# Minibinder design review: phosphohistidine phosphatase SixA

The target is the phosphohistidine phosphatase SixA from Hydrogenophilaceae.

Target sequence: MTTVIDLLLWRHAEAEAGFDDDLARPLTPEGHTQAKRVAHWLQRHAPKNLALLASPARRAQETLQHFAAHFTTEPAIAPGSPVSRVLDVLGWPAPQRSLLLVGHQPGIGQTAAYLLTESPLPWAFPRASLWWFRVRPFHPRPVQLRAVIHPDLAE

Starting minibinder sequence: MSEDEETKILFYDSESPEEVAAARAMIKAGVDFVLEKGGKWEMDVRQEPDKENPDRVRLEVVLSKVKQ

Modelled complex:
Amino acid sequence: MTTVIDLLLWRHAEAEAGFDDDLARPLTPEGHTQAKRVAHWLQRHAPKNLALLASPARRAQETLQHFAAHFTTEPAIAPGSPVSRVLDVLGWPAPQRSLLLVGHQPGIGQTAAYLLTESPLPWAFPRASLWWFRVRPFHPRPVQLRAVIHPDLAE
Amino acid sequence: MSEDEETKILFYDSESPEEVAAARAMIKAGVDFVLEKGGKWEMDVRQEPDKENPDRVRLEVVLSKVKQ
Repeated sequence: MTTVIDLLLWRHAEAEAGFDDDLARPLTPEGHTQAKRVAHWLQRHAPKNLALLASPARRAQETLQHFAAHFTTEPAIAPGSPVSRVLDVLGWPAPQRSLLLVGHQPGIGQTAAYLLTESPLPWAFPRASLWWFRVRPFHPRPVQLRAVIHPDLAE
Repeated sequence: MSEDEETKILFYDSESPEEVAAARAMIKAGVDFVLEKGGKWEMDVRQEPDKENPDRVRLEVVLSKVKQ
């Protein structure tokens, strides 16, 4: 029996600076445009059975709101969370469900690198970008990078 | 079938930092390619011990066009 698990990593879009409470920083107008473009792409292409998780940070909440009205707030992917906590949320290396998470650098880039190289390398992961992994544990090539979407390339 | 698939294979010594870095660079180049193609291509990665030389790792990276 072959089960395909989809893991989508989405970095929050551009956020306002100058807030004393980091978690309260909202998206900029351009950040909303970025999130909307990627959300539109997701509506056309994403698999249907995703668990949807966002960091408690307002900028992550607002990013995911462009794609879905209802989702789970996941404290384990809050700003500053170590890669190990993000991997635990994914269930790595044996994920049991498909999910999309909206999170933060540097952890999200380190997570993406870990899925492909088994090392949490500090890879660049631009704001609003989305990386889609497909995992087939019993397949000869079990890890697939299905897509990398930047808002400038999404339509 | 056509030129819709590209396979790259690298054998590397997991105890050599330089060879590990080269393997990781090959994977990263595939990621960059997929990004450039805007969702039109996907990448599969496989790493396994080489059967002939078990102290070495066989890395396979396959880039394929996504079917609409």

Every structure here, and every judgement that binding rises, falls or holds, is computed rather than measured.

## Helix 1 and the pairing strand

The first mutant is V31I/D44S. In the binder's helix 1, Val31 sits against target Trp123, Trp131 and Leu145. On its strand 2, Asp44 forms a salt bridge with target Arg136, hydrogen-bonds to Gln144 and touches Arg141. The computed verdict is detrimental. The mutant cannot be placed reliably on the target, and neither replacement can be blamed alone.

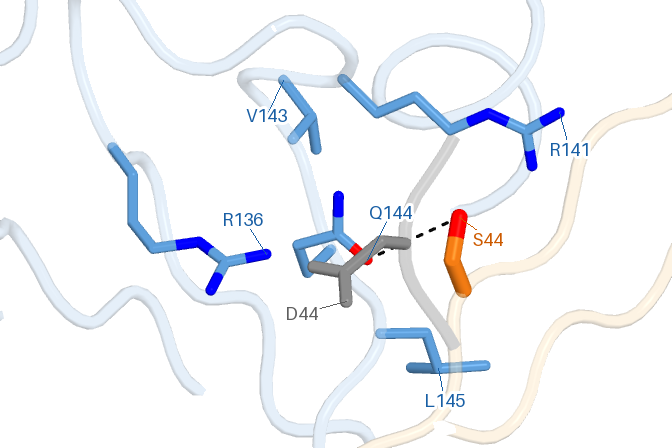
D44S is shown with the old side chain in gray, the new one in orange and target residues, including Arg136, Arg141 and Gln144, in blue. Throughout, dashed lines are the polar contacts of just the one model drawn; a bond that most other predictions lack is treated as absent in the text.

V31W changes only the valine that meets target Trp123, Trp131 and Leu145. With this replacement, predicted affinity slips, and the starting design remains the parent. No dependable bound structure emerges, but an indole is probably too large for the space the valine fills.

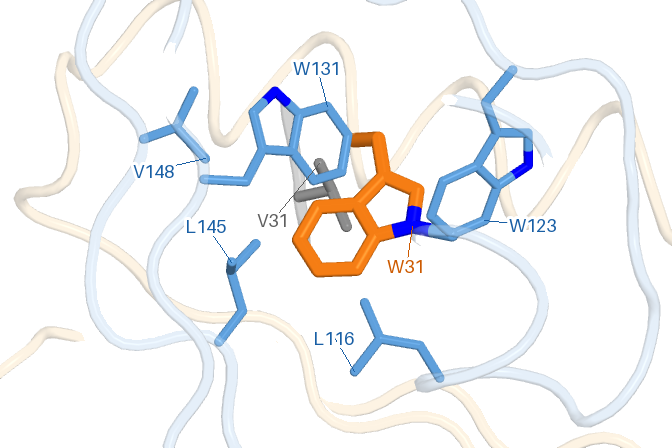
V31W is shown among target Leu116, Trp123, Trp131, Leu145 and Val148.

D44A/Q47R replaces the aspartate paired with target Arg136 and a glutamine that only grazes target Leu116. Put simply, the binder is predicted to stick far more tightly, and this mutant becomes the parent. Ala44 keeps only the contact with target Arg141. Arg47 hydrogen-bonds to the backbone of target Leu116, lies against Thr117 and forms a salt bridge with Glu118. Elsewhere, binder Arg24 gains a hydrogen bond to target Ser119, and binder Glu42 loses its salt bridge with target Arg146. The new arginine's contacts are a plausible source of the gain, though the replacements are not separated here.

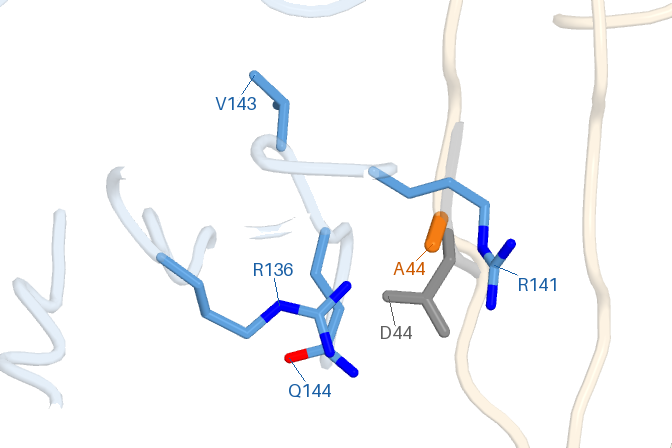
D44A is shown beside target Arg136, Arg141, Val143 and Gln144.

In I27E/E42R, the outgoing isoleucine rests on target Leu116 and Thr117, while the glutamate hydrogen-bonds to target Gln144 and touches Arg146. The pair is a large loss for predicted binding, and its placement is uncertain. Either change could hurt, since one puts a charge into a largely nonpolar contact and the other brings two arginines together.

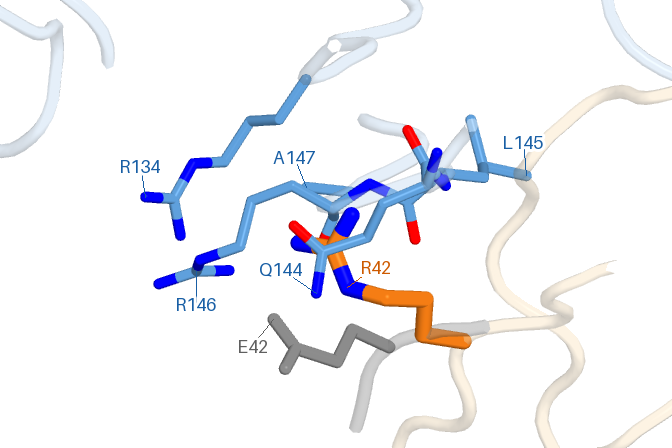
E42R, laid onto the parent's pose, is shown near target Arg134, Gln144 and Arg146.

R24H replaces the helix 1 arginine that touches target Thr117 and Leu121 and hydrogen-bonds to Ser119. Once it is made, the modelled interaction is greatly strengthened, and the mutant becomes the parent. His24 keeps both packing contacts but lacks the hydrogen bond, so the contacts do not explain the gain. A compact ring may settle here at less cost than a long, flexible, charged chain.

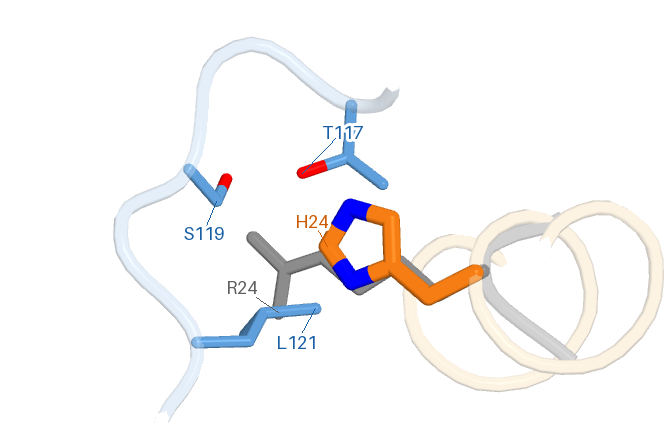
R24H is shown with target Thr117, Ser119 and Leu121.

E42F/V45K alters two residues of binder strand 2: Glu42, which meets target Gln144 and Arg146, and Val45, whose backbone hydrogen-bonds to that of target Val143. In terms of predicted binding, this is a long step backward from the parent. There is no trustworthy complex to inspect. Losing a strand-favoring valine may disturb the backbone pairing, but the phenylalanine could also contribute.

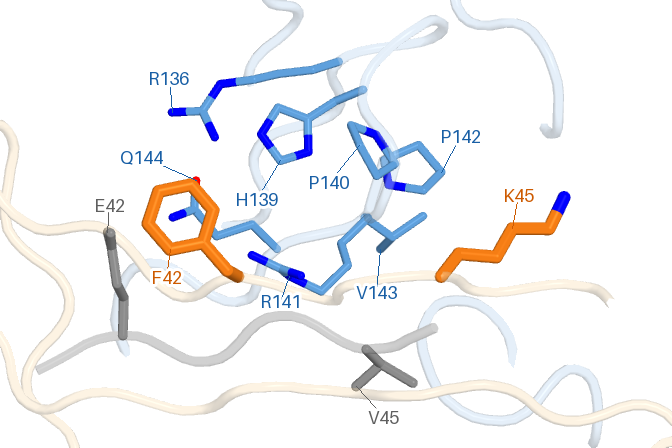
E42F/V45K, laid onto the parent's pose, is shown with target residues including Arg141, Val143 and Gln144.

E42R alone replaces the same glutamate beside target Gln144 and Arg146. The computed verdict is strongly detrimental. Arg42 touches both residues, placing its positive charge close to that of Arg146. That target arginine also loses a hydrogen bond with the backbone of binder Gly39 and its contact with binder Val66, while binder Ala44 gains contact with target Gln144. Repulsion is the likely cause, and it could suffice to explain the I27E/E42R result.

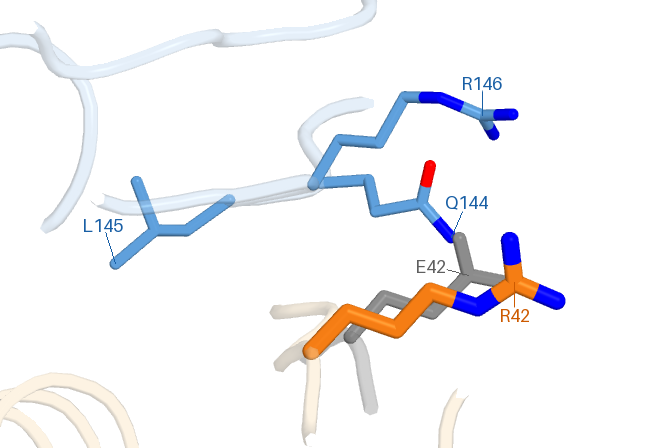
E42R is shown next to target Gln144, Leu145 and Arg146.

## The nonpolar face and its rim

M43W/V66W introduces two tryptophans. Binder Met43 nestles against target Leu116 and Leu145 and pairs with the Leu145 backbone, while Val66, in a binder loop, touches target Arg146. Where both replacements are made, expected affinity falls steeply. The prediction settles on no clear binding arrangement, and added bulk at either site could be responsible.

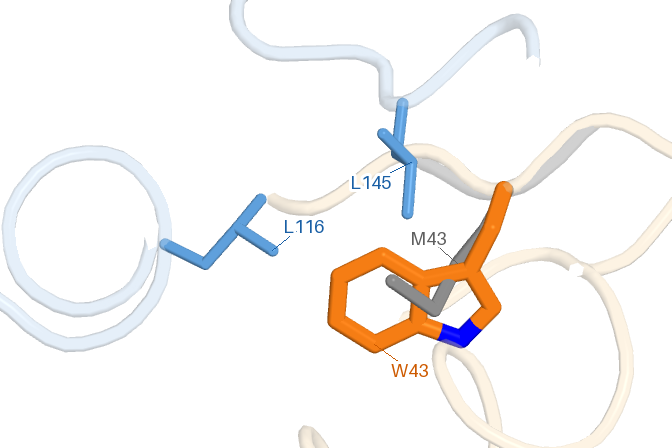
M43W, from the double mutant, is shown with target Leu116 and Leu145.

L35F enlarges a helix 1 leucine that contacts target Val148, His150 and Leu153. In short, the binder is predicted to stick about as well as before, and the parent is kept. Phe35 meets the same residues, suggesting that the site has room for a ring but gains nothing from it.

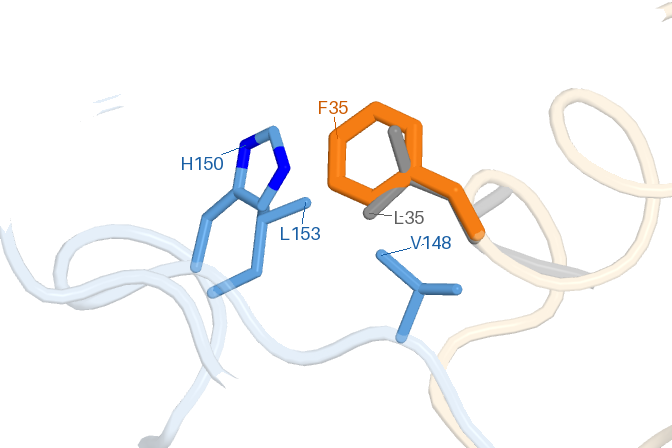
L35F is shown against target Val148, His150 and Leu153.

K28I replaces the helix 1 lysine lying against target Trp123. It is a major loss for computed binding. Ile28 still touches that tryptophan, so the contacts alone give no explanation. Lysine's flexible chain and terminal charge may suit the indole better than a short, branched hydrocarbon does.

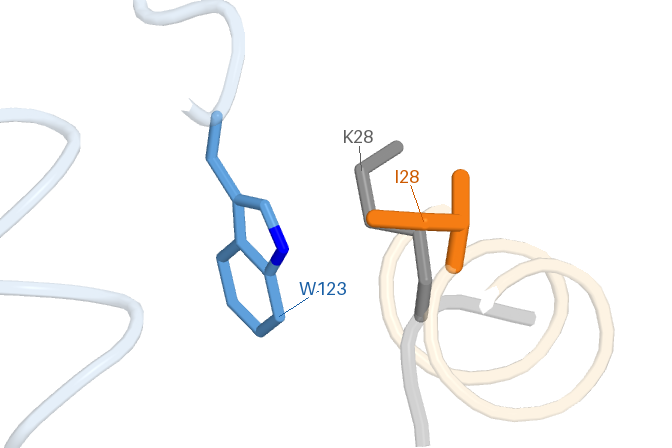
K28I is shown beside target Trp123.

D13N/H24R changes a binder loop aspartate with no lasting target contact, along with the histidine on target Thr117 and Leu121. Once both replacements are made, the predicted interaction is severely undermined. Asn13 also makes no consistent contact, while Arg24 keeps the packing and recovers the hydrogen bond to target Ser119. Given the earlier result for R24H alone, the reversal at position 24 is the likelier cause.

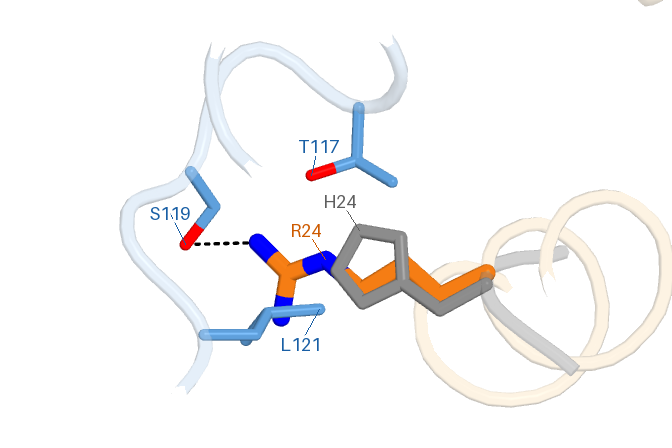
H24R is shown with target Thr117, Ser119 and Leu121.

L35A trims the leucine that reaches target Val148, His150 and Leu153. For predicted binding, it is an improvement over the parent, and it is carried forward. Ala35 touches only Val148. The lost contacts do not account for the gain, and simple crowding is doubtful because phenylalanine is tolerated. Alanine's strong preference for helices may help.

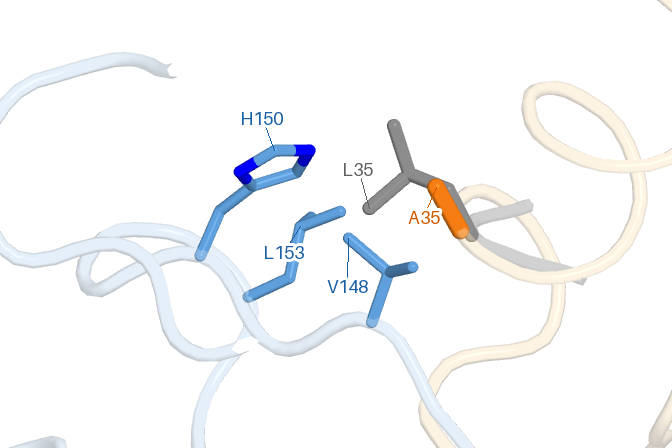
L35A is shown near target Val148, His150 and Leu153.

M43W by itself replaces the methionine against target Leu116 and Leu145. The prediction rates it highly detrimental. Trp43 retains both contacts and the backbone hydrogen bond, and binder Glu42 even gains a salt bridge with target Arg146, so no missing contact explains the loss. A rigid indole probably fits these leucines less well than pliable methionine. This replacement could be enough to account for the M43W/V66W result.

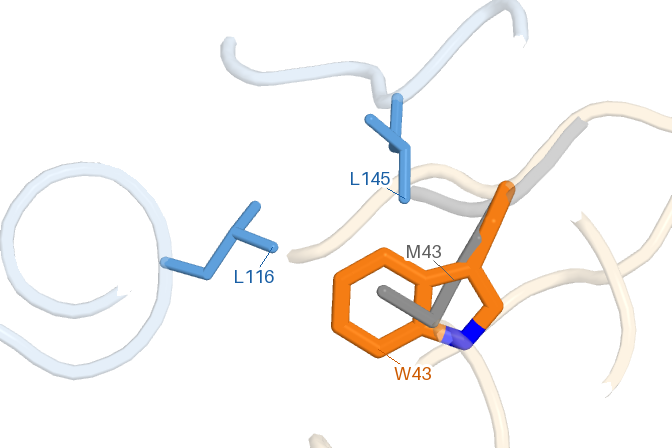
M43W is shown with target Leu116 and Leu145.

## Polar contacts along strand 2

A44D restores aspartate where the parent's alanine touches only target Arg141. With this replacement, predicted affinity is roughly preserved, and Ala44 stays. Asp44 regains its salt bridge with target Arg136 and its hydrogen bond to Gln144, while binder Glu42 adds contact with target Gln144 and a salt bridge with Arg146. These polar interactions may only repay the cost of shedding water. The result points toward Q47R as the source of the earlier joint gain, although the parent has changed since then.

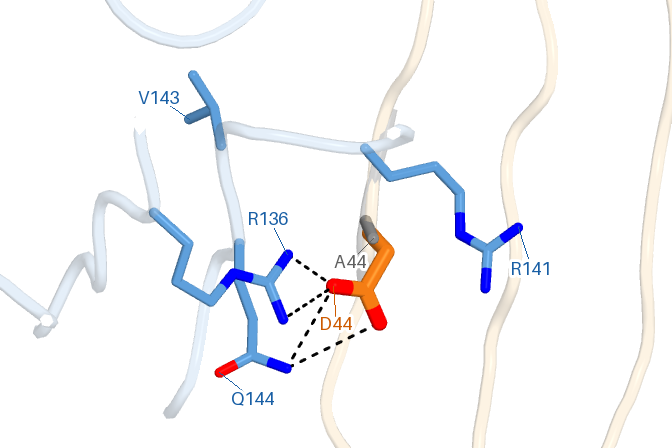
A44D is shown beside target Arg136, Arg141, Val143 and Gln144.

E42S shortens and neutralizes the glutamate, which in this parent leans on target Arg146. It is essentially binding-neutral in the prediction and is not carried forward. Ser42 touches target Gln144 and Arg146 and hydrogen-bonds to the glutamine. Taken with E42R, this suggests that the position can do without a negative charge but tolerates a positive one poorly.

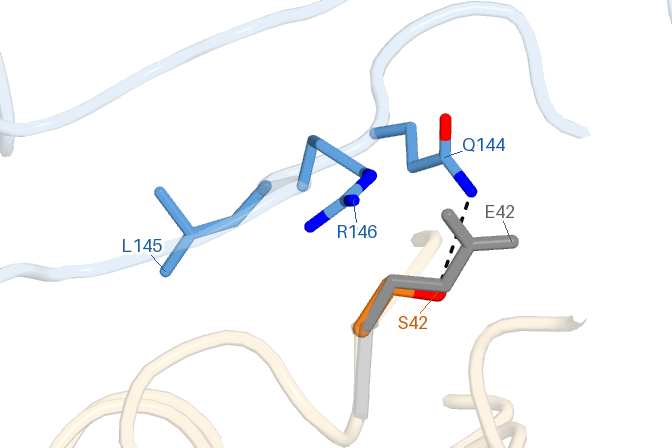
E42S is shown next to target Gln144, Leu145 and Arg146.

R47K replaces the arginine that hydrogen-bonds to the backbone of target Leu116, touches Thr117 and pairs with Glu118. In terms of modelled binding, it is neither a clear gain nor a clear loss, so Arg47 stays. Lys47 keeps the salt bridge and hydrogen-bonds to the backbone of target Thr117 instead. The shared positive charge and long reach are probably what matter.

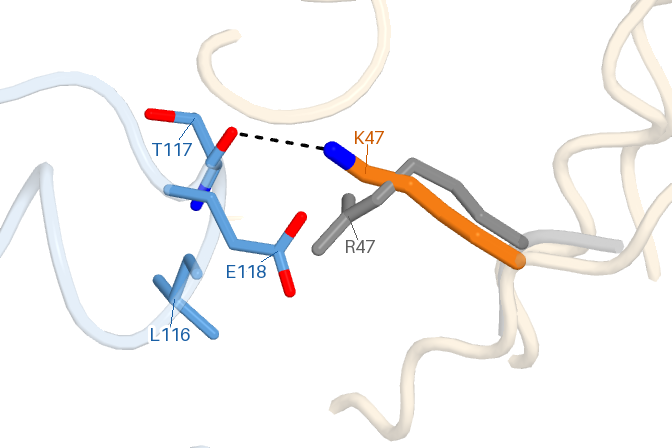
R47K is shown with target Leu116, Thr117 and Glu118.

## The whole interface

The best design is R24H/L35A/D44A/Q47R, which is predicted to bind far better than the start and has a confidently modelled interface.

Final sequence: MSEDEETKILFYDSESPEEVAAAHAMIKAGVDFVAEKGGKWEMAVRREPDKENPDRVRLEVVLSKVKQ

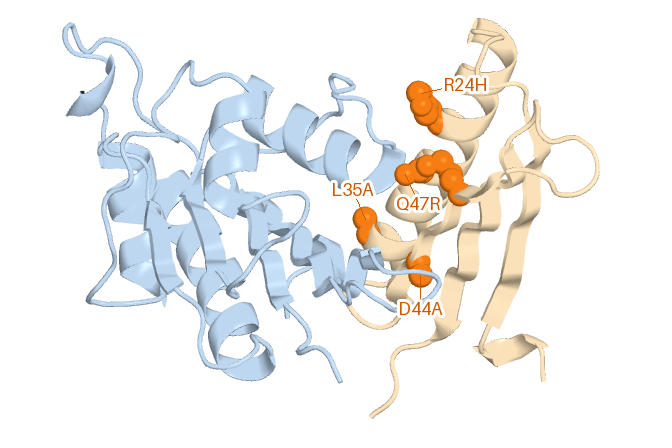
The final complex is shown with the target in pale blue, the binder in pale orange and the side chains that differ from the start as orange spheres.

The predictions favor a binder that pairs a strand with target Val143 and Leu145, here through the backbones of Val45 and Met43, and covers the adjoining nonpolar surface with moderately sized side chains. Binder Ile27, Val31, Val34 and Met43 provide that cover over target Leu116, Trp123, Trp131 and Leu145. Along the helix, the predictions prefer histidine to arginine at 24, lysine to isoleucine at 28, and alanine to leucine or phenylalanine at 35.

On the strand, they favor arginine or lysine at binder position 47, within reach of target Glu118. Position 44 accepts alanine or aspartate, and position 42 glutamate or serine. They argue against tryptophan at 31 or 43 and a positive charge at 42, beside target Arg146. Charges at binder positions 27 and 45 are suspect, but appear only in double mutants. Extra contacts are no guarantee of better predicted binding to this target, since both single replacements that improve it give up a contact.